# Editing a minibinder against dihydroneopterin aldolase

The target is dihydroneopterin aldolase from Sutterellaceae.

Target sequence: MPWYTDSTLKNCRHIILKDIQKNMMIGAYEHEKLAPQPVVINVELFVQTSREEDCLENAYNYDEVIKAIDTVLGGGHIQLQETLVESIAQQLLENPLVQAVLVRSEKTNAYEQVKSAGVEIFKVRHDR

Starting binder: SYVDAYRKDARKMSSAELREKIILLTKAVKELEASGMDKRKTIRQFKLYIEVYKEVLAERAAQ

Co-folded model of the target and the binder:
Amino acid sequence: MPWYTDSTLKNCRHIILKDIQKNMMIGAYEHEKLAPQPVVINVELFVQTSREEDCLENAYNYDEVIKAIDTVLGGGHIQLQETLVESIAQQLLENPLVQAVLVRSEKTNAYEQVKSAGVEIFKVRHDR
Amino acid sequence: SYVDAYRKDARKMSSAELREKIILLTKAVKELEASGMDKRKTIRQFKLYIEVYKEVLAERAAQ
């Protein structure tokens, strides 16, 4: 179901941060606990906007996405990519203007023949 | 580059930490090579870390 048919999301600004490259401690295998590995993160946000003039003070600050990721990574070793994406989504939804997020994480070094292996979630803000 | 970022991170580690990591990663490479699992990308990444950590130790010893 496309987001532009959703009554809440169709009027949001759709913000995209594509191919955020991180080197992080992640994975459940013992060898994964020894050193960081490359992970590619993609984030899409649906942000409620006001009809403000062209003004930086009223725009969503893209730096908040990078800050959210860095906060999650600052917590130490993460075992599952599911936990990583859920934690990032939770951080981003703390801003009440963020109505929905898509977060994807991909390990690029897990298998020789596979470009990447990962998970993606889509979370919509709910009143409760 | 990625390698420059690895060097920057390695320079924040103590010499004792670097030596410990070299030992652990060298052992892990041997275990992965023997395991039969296709972890060639991981092995290359670990060998790169080992090389970078050794470079940082050598720089410190030359001072």
């Amino acid at each position: 179901m496309p987001w532009y048919t959703d009554s809440t999301l169709k009027n949001c600004r759709h913000i995209i941060l594509k191919d955020i490259q991180k080197n992080m401690m992640i994975g459940a295998y013992e060898h994964e606990k020894l050193a960081p590995q490359p992970v590619v993160i993609n984030v899409e946000l649906f942000v409620q906007t006001s009809r403000e003039e062209d003004c930086l003070e009223n725009a969503y600050n893209y730096d908040e996405v990078i800050k959210a990721i860095d906060t999650v990574l600052g917590g130490g070793h993460i075992q599952l990519q599911e936990t990583l994406v859920e934690s990032i989504a939770q951080q981003l939804l703390e801003n009440p203007l963020v109505q929905a997020v898509l977060v994807r994480s991909e390990k690029t070094n897990a298998y020789e023949q596979v470009k990447s292996a990962g998970v993606e979630i889509f979370k919509v803000r709910h009143d409760r | 580059s990625y390698v420059d970022a690895y060097r920057k991170d390695a320079r924040k580690m103590s010499s004792a930490e670097l030596r410990e990591k070299i030992i652990l990663l060298t052992k892990a490479v041997k275990e992965l090579e023997a395991s039969g699992m296709d972890k060639r990308k991981t092995i290359r990444q670990f060998k790169l870390y080992i090389e970078v950590y050794k470079e940082v130790l050598a720089e410190r010893a030359a001072q």

All structures here are computed, and each edit's effect is inferred from predictions of the interface, not from measurement.

## A28I

What happens when Ala28, in the binder's second helix, becomes isoleucine? Predicted affinity is lower. Alanine only grazes the target's Leu34, and the mutant cannot be placed on the target with confidence. A branched side chain may be too bulky here, and the starting design remains the template.

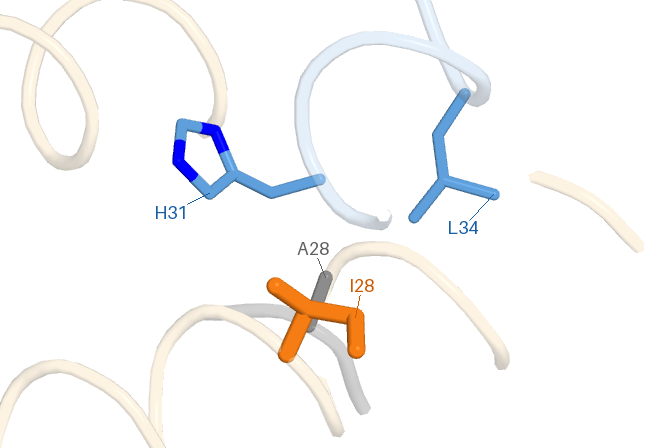
A28I near target His31 and Leu34, with the old side chain gray, the new one orange and target residues blue. The close-ups each come from a single predicted structure, whose polar contacts are dashed; the discussion ignores those that don't recur across predictions.

## Q45R

How does arginine compare with Gln45 in the binder's third helix? It gives a predicted gain. Glutamine just reaches the target's Pro36 and Asn109, whereas arginine hydrogen-bonds to both backbones and to the Asn109 side chain, and rests against Gln37. Its length and multiple donors seem to suit these loops, although binder Lys41 loses its bond to the backbone of target Thr108. This mutant becomes the template.

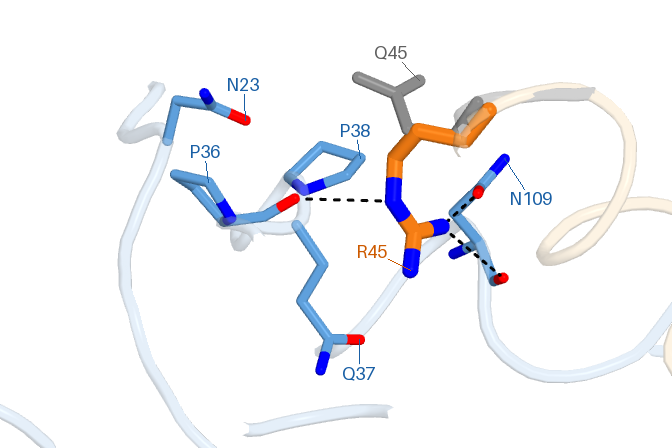
Q45R with target Pro36, Gln37 and Asn109.

## D9E + R40K + R45M

What follows from editing the binder's first helix at Asp9 and its third at Arg40 and Arg45? The result is a predicted loss. Position 9 stays off the target, and Lys40 leans on target Glu112 as arginine did. Met45 keeps contact with target Gln37 but cannot donate arginine's hydrogen bonds, the likeliest cause. No edit is kept.

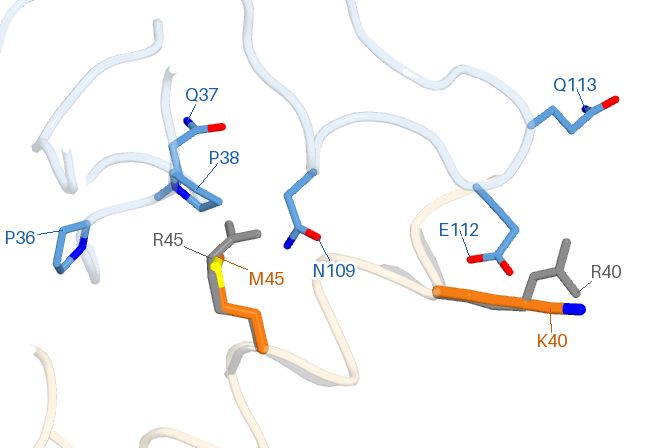
R45M and R40K with target Pro36, Gln37, Asn109 and Glu112.

## L32N + D38Q + K41Y

How does the binder respond to edits in the second helix, the following loop and the third helix? Predicted affinity is far lower, and no reliable pose emerges. In the template, Leu32 covers target His31, Asp38 sits near the like-charged Glu112, and Lys41 lies along Asn109, Tyr111 and Glu112, bonding to the Tyr111 backbone. A rigid ring may fit that loop poorly, but the edits cannot be separated. All are dropped.

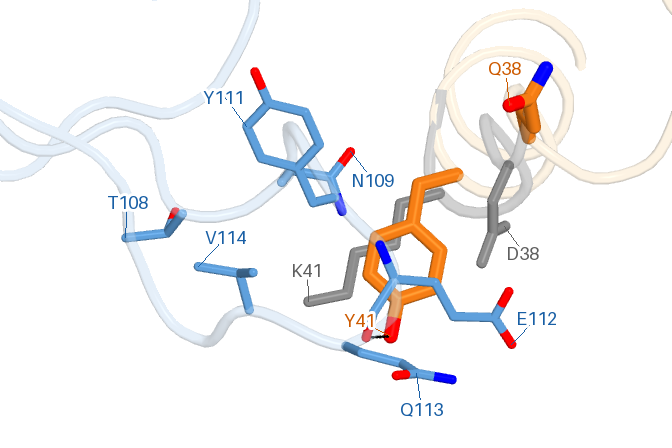
K41Y and D38Q beside the target stretch from Thr108 to Val114.

## Y49E

Can glutamate stand in for Tyr49 in the binder's third helix? The edit is computed to be unfavorable and is discarded. Tyrosine lies over the target's Ala35 and Pro36 and hydrogen-bonds to Asn23 and the Pro36 backbone. Glutamate only brushes Ala35 and Pro36, suggesting that this patch prefers a ring with a donor at its tip.

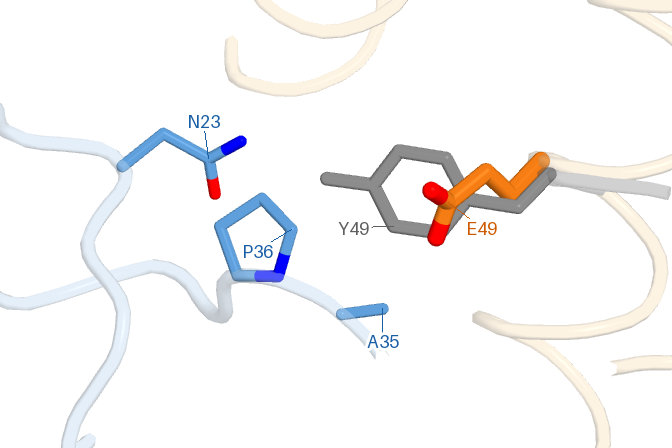
Y49E with target Asn23, Ala35 and Pro36.

## S15D + L24E + R40K

What do two acidic residues in the binder's second helix do, together with lysine at 40? They bring a predicted gain, and all three edits enter the template. Position 15 remains clear of the target, and position 40 stays against target Glu112. Glu24 packs on target Leu34, which leucine hardly reached, while binder Tyr2 and Tyr6 settle onto target Pro38 and Pro36. The added packing may help, but no single edit can be credited.

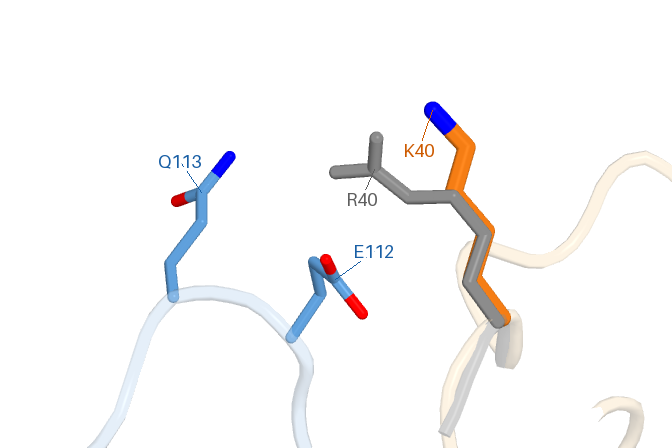
R40K with target Glu112 and Gln113.

## R44K

Is lysine equivalent to Arg44 in the binder's third helix? Predicted affinity falls, so arginine stays. Arg44 forms a salt bridge with the target's Glu112, while lysine makes no lasting contact. The charge is the same, so arginine's reach and broad tip probably matter in this template.

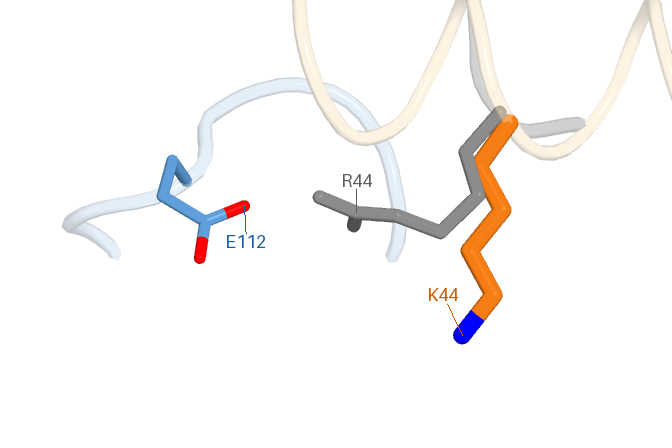
R44K with target Glu112.

## L25M

What if Leu25, in the binder's second helix, becomes methionine? The mutant shows a predicted loss and is set aside. Leucine skims the target's Leu34 and Ala35, whereas methionine packs against Ala35, and binder Asp38 gains contacts with target Tyr111 and Glu112. These added contacts do not explain the loss.

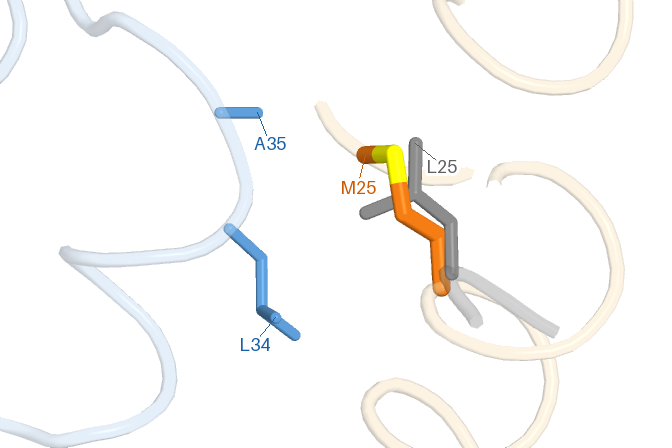
L25M with target Leu34 and Ala35.

## L32R + R45E + Y49F

How do new charges at binder positions 32 and 45 combine with phenylalanine at 49? The predicted loss is large, and the model finds no convincing pose. The edits replace the leucine against target His31, the arginine bonded to Asn109 and the hydroxyl that can bond to the Pro36 backbone. Glutamate and phenylalanine lack those donors, a plausible cause, though each edit's share is unknown. The template stands.

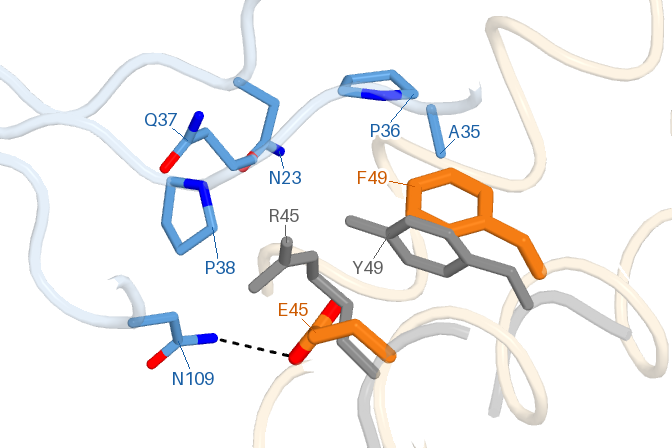
R45E and Y49F with target Asn23, Pro36, Gln37 and Asn109.

## M37P

What does proline do in place of Met37, in the loop between the binder's second and third helices? It is computed to be unfavorable. Methionine has no stable target contact, and proline only grazes target Glu112. Binder Asp38 gains a backbone bond to Glu112, but binder Tyr6 and Tyr49 lose their packing and hydrogen bond, respectively, at target Pro36. A stiffer loop may shift the helices, and Met37 is retained.

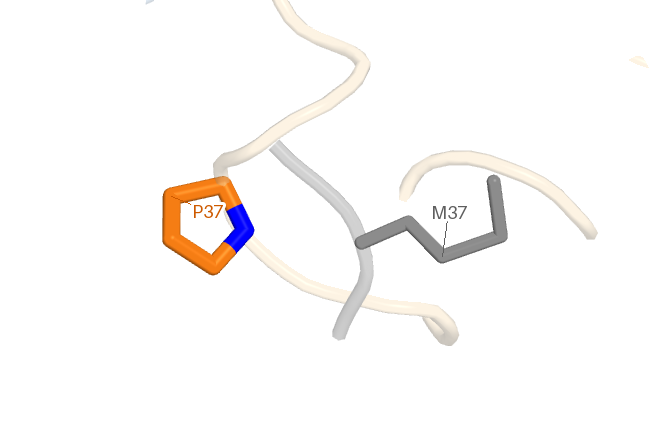
M37P, with the old binder laid onto the new pose and no target residue close enough to draw.

## A5H + L32N + Y49I

What comes of one edit in each binder helix? Predicted affinity is lower, and the template is unchanged. His5 packs against target Asn23, which alanine scarcely met, but Asn32 nearly leaves His31. Ile49 only brushes Ala35, giving up tyrosine's packing and hydrogen bond at Pro36. The losses at 32 and 49 plausibly outweigh the new contact.

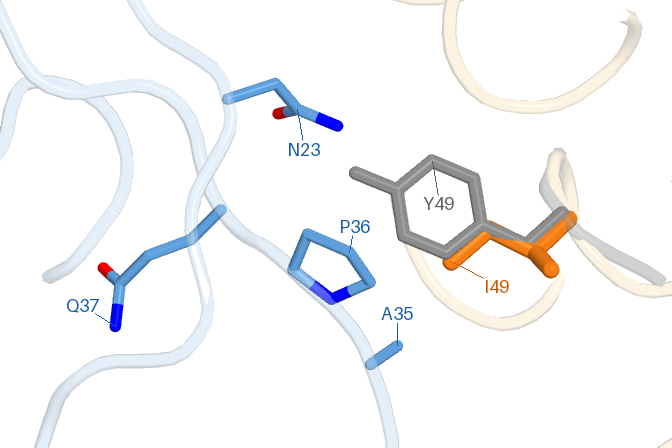
Y49I with target Asn23, Ala35 and Pro36.

## L25M + F46Y + Y53D

How does methionine at binder position 25 fare alongside third-helix edits at 46 and 53? Together they yield a predicted gain and form the new template. Met25 only skims target Leu34 and Ala35, as leucine did, and position 53 stays out of contact. Tyr46 keeps phenylalanine's packing on target His31 and Ala35 and adds a hydrogen bond to the His31 backbone. That hydroxyl is a likely contributor, though it is not tested alone. Binder Tyr2, Ala5 and Tyr49 also engage target Asn23, while the Arg44 salt bridge disappears.

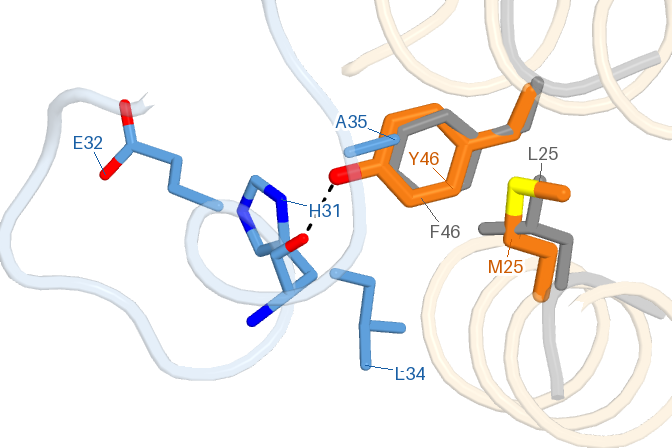
F46Y and L25M with target His31, Leu34 and Ala35.

## Y6F + E24Q + Y49L

What happens when the binder exchanges two tyrosines for nonpolar residues and Glu24 for glutamine? Predicted affinity drops sharply, so nothing carries forward. Gln24 still rests on target Leu34, but Phe6 leaves Pro36 and only grazes Ala35. Leu49 loses tyrosine's packing on Pro36 and its bonds to Asn23 and the Pro36 backbone. Binder Tyr2 moves onto target Pro36, apparently without compensating.

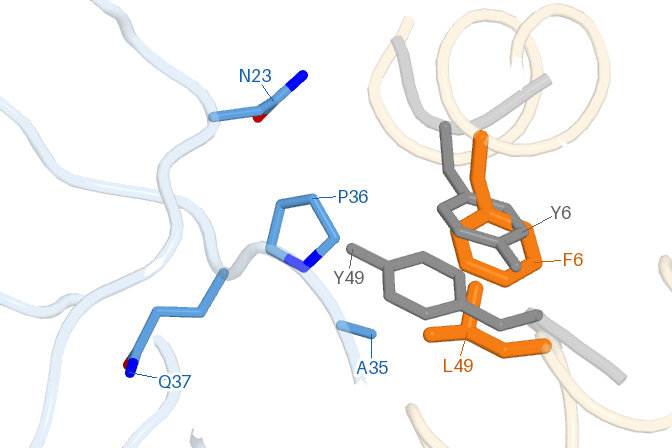
Y49L and Y6F with target Asn23, Ala35 and Pro36.

## K21Q + T42A + R45N

What is the effect of shorter side chains at Lys21, in the binder's second helix, and Thr42 and Arg45, in its third? The combination is computed to be unfavorable and is not kept. Gln21 preserves lysine's bond to the backbone of target Leu34, and position 42 remains at the fringe of the interface. Asn45 still bonds to the side chain of target Asn109 but loses the backbone bond and the packing on Gln37 and Asn109, probably because it is too short.

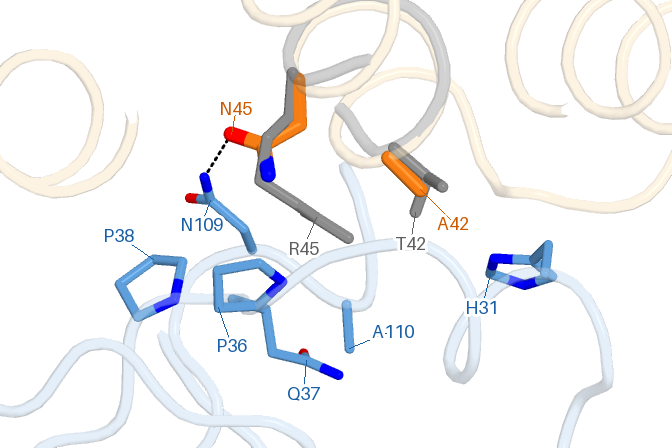
R45N and T42A with target His31, Gln37 and Asn109.

## A16E

Does glutamate in place of Ala16, in the binder's second helix, make a difference? Predicted affinity is essentially unchanged. Neither residue has a lasting contact with the target, which fits the outcome, although binder Arg45 loses its bond to the backbone of target Asn109. The template keeps alanine.

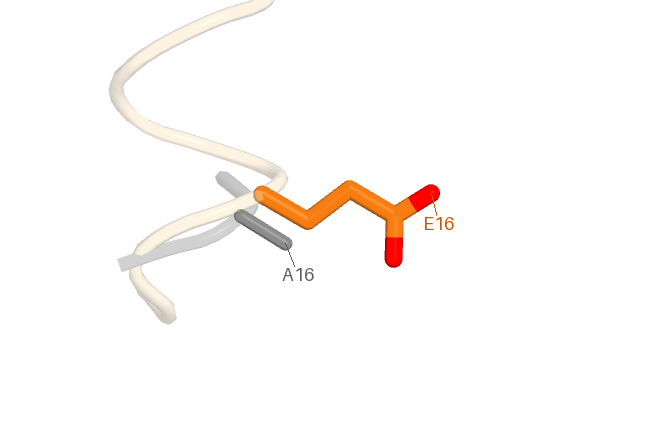
A16E, with no target residue close enough to draw.

## K40L

What if Lys40, in the binder's third helix, becomes leucine? The edit is computed to be about neutral, and lysine stays. Both side chains lie against the target's Glu112, so the contact seems to depend more on packing than on charge.

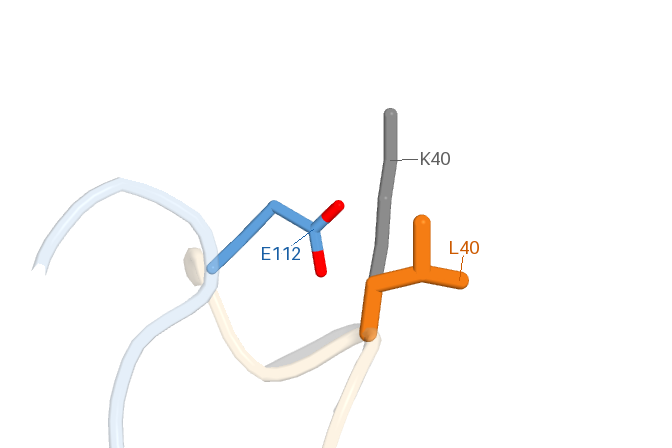
K40L with target Glu112.

## T42A

What does alanine at binder position 42 do alone? Predicted affinity is higher, and the mutant becomes the template. Threonine grazes the target's His31, Asn109 and Ala110, and alanine only the first two. Elsewhere, binder Tyr46 gains a bond to the side chain of target His31, Lys41 bonds to the Val114 backbone, and Met25 packs on Leu34. The smaller residue may let its neighbors settle closer.

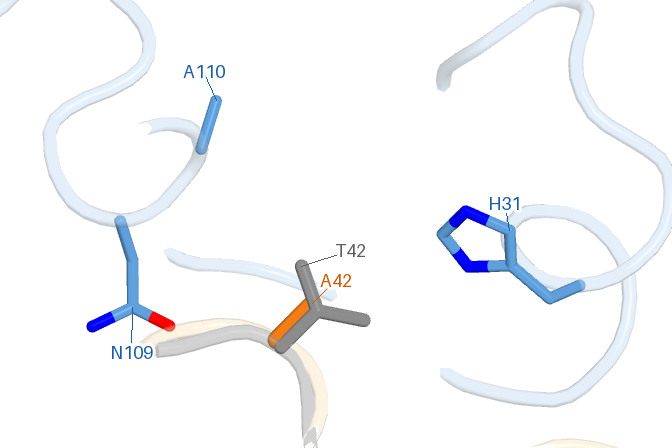
T42A with target His31, Asn109 and Ala110.

## R45N

How does asparagine at binder position 45 fare as a single edit? It causes a large predicted loss. Arginine packs on target Gln37 and Asn109 and bonds to the latter's backbone and side chain, while asparagine only just reaches Asn109. Polarity without length appears insufficient, and arginine remains.

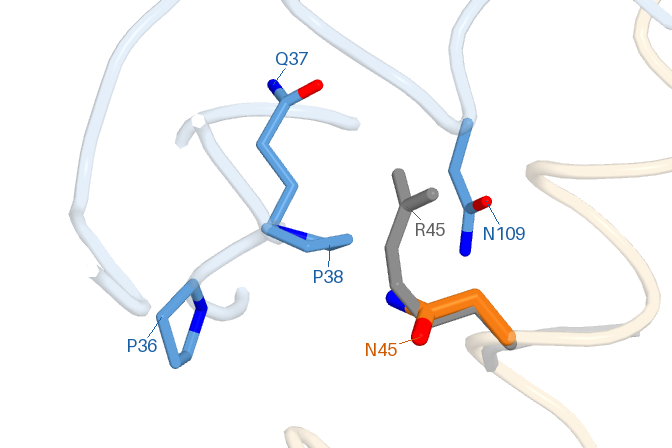
R45N with target Gln37 and Asn109.

## E24L + R45M + Y46F

What if binder positions 24, 45 and 46 all turn nonpolar? Predicted affinity is lower, and the template holds. Leu24 meets target Leu34 as glutamate did. Met45 retains Gln37 but loses Asn109, and Phe46 packs on His31 and Leu34 without tyrosine's bonds to His31. The missing hydrogen bonds are the probable cause, though the edits are not separated.

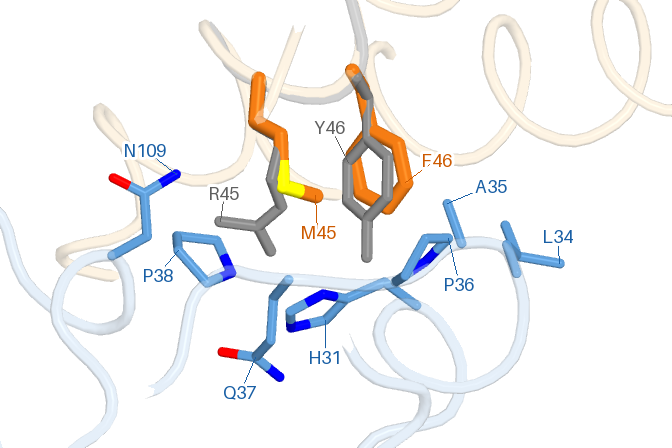
R45M and Y46F with target His31, Leu34, Gln37 and Asn109.

## What the predictions favor

The best design carries S15D + L24E + L25M + R40K + T42A + Q45R + F46Y + Y53D. Its modelled interface is confident, and its predicted affinity is far higher than the starting binder's.

Final binder: SYVDAYRKDARKMSDAELREKIIEMTKAVKELEASGMDKKKAIRRYKLYIEVDKEVLAERAAQ

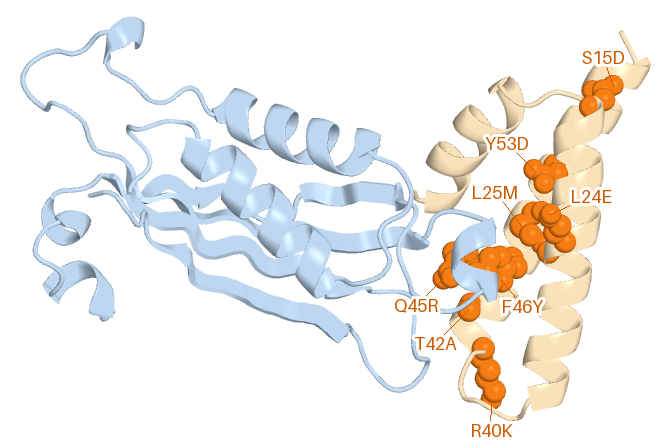
The final complex, with the target pale blue, the binder pale orange and side chains that differ from the start as orange spheres.

The predictions favor binder side chains that both pack on the target and donate hydrogen bonds, often to its backbone. The third helix supplies the clearest cases: Arg45 for target Gln37 and Asn109, and Tyr49 for Asn23, Ala35 and Pro36. Tyr46 does likewise at target His31, and Lys41 along the loop from Asn109 to Val114, though neither is tested alone. A small residue is preferred at 42, while 40 accepts lysine or leucine.

In the binder's second helix, Lys21, Glu24 and Met25 surround target Leu34, and Leu32 covers His31, although methionine at 25 is computed to be unfavorable as a lone edit. From the first helix, Tyr2, Ala5 and Tyr6 meet target Asn23, Pro36 and Pro38.

The predictions disfavor isoleucine at binder position 28, proline at 37, and lysine at 44 where arginine bridges to target Glu112. Every mutant that replaces Arg45 or Tyr49 shows a predicted loss, so short, acidic or purely nonpolar replacements are the ones to avoid there.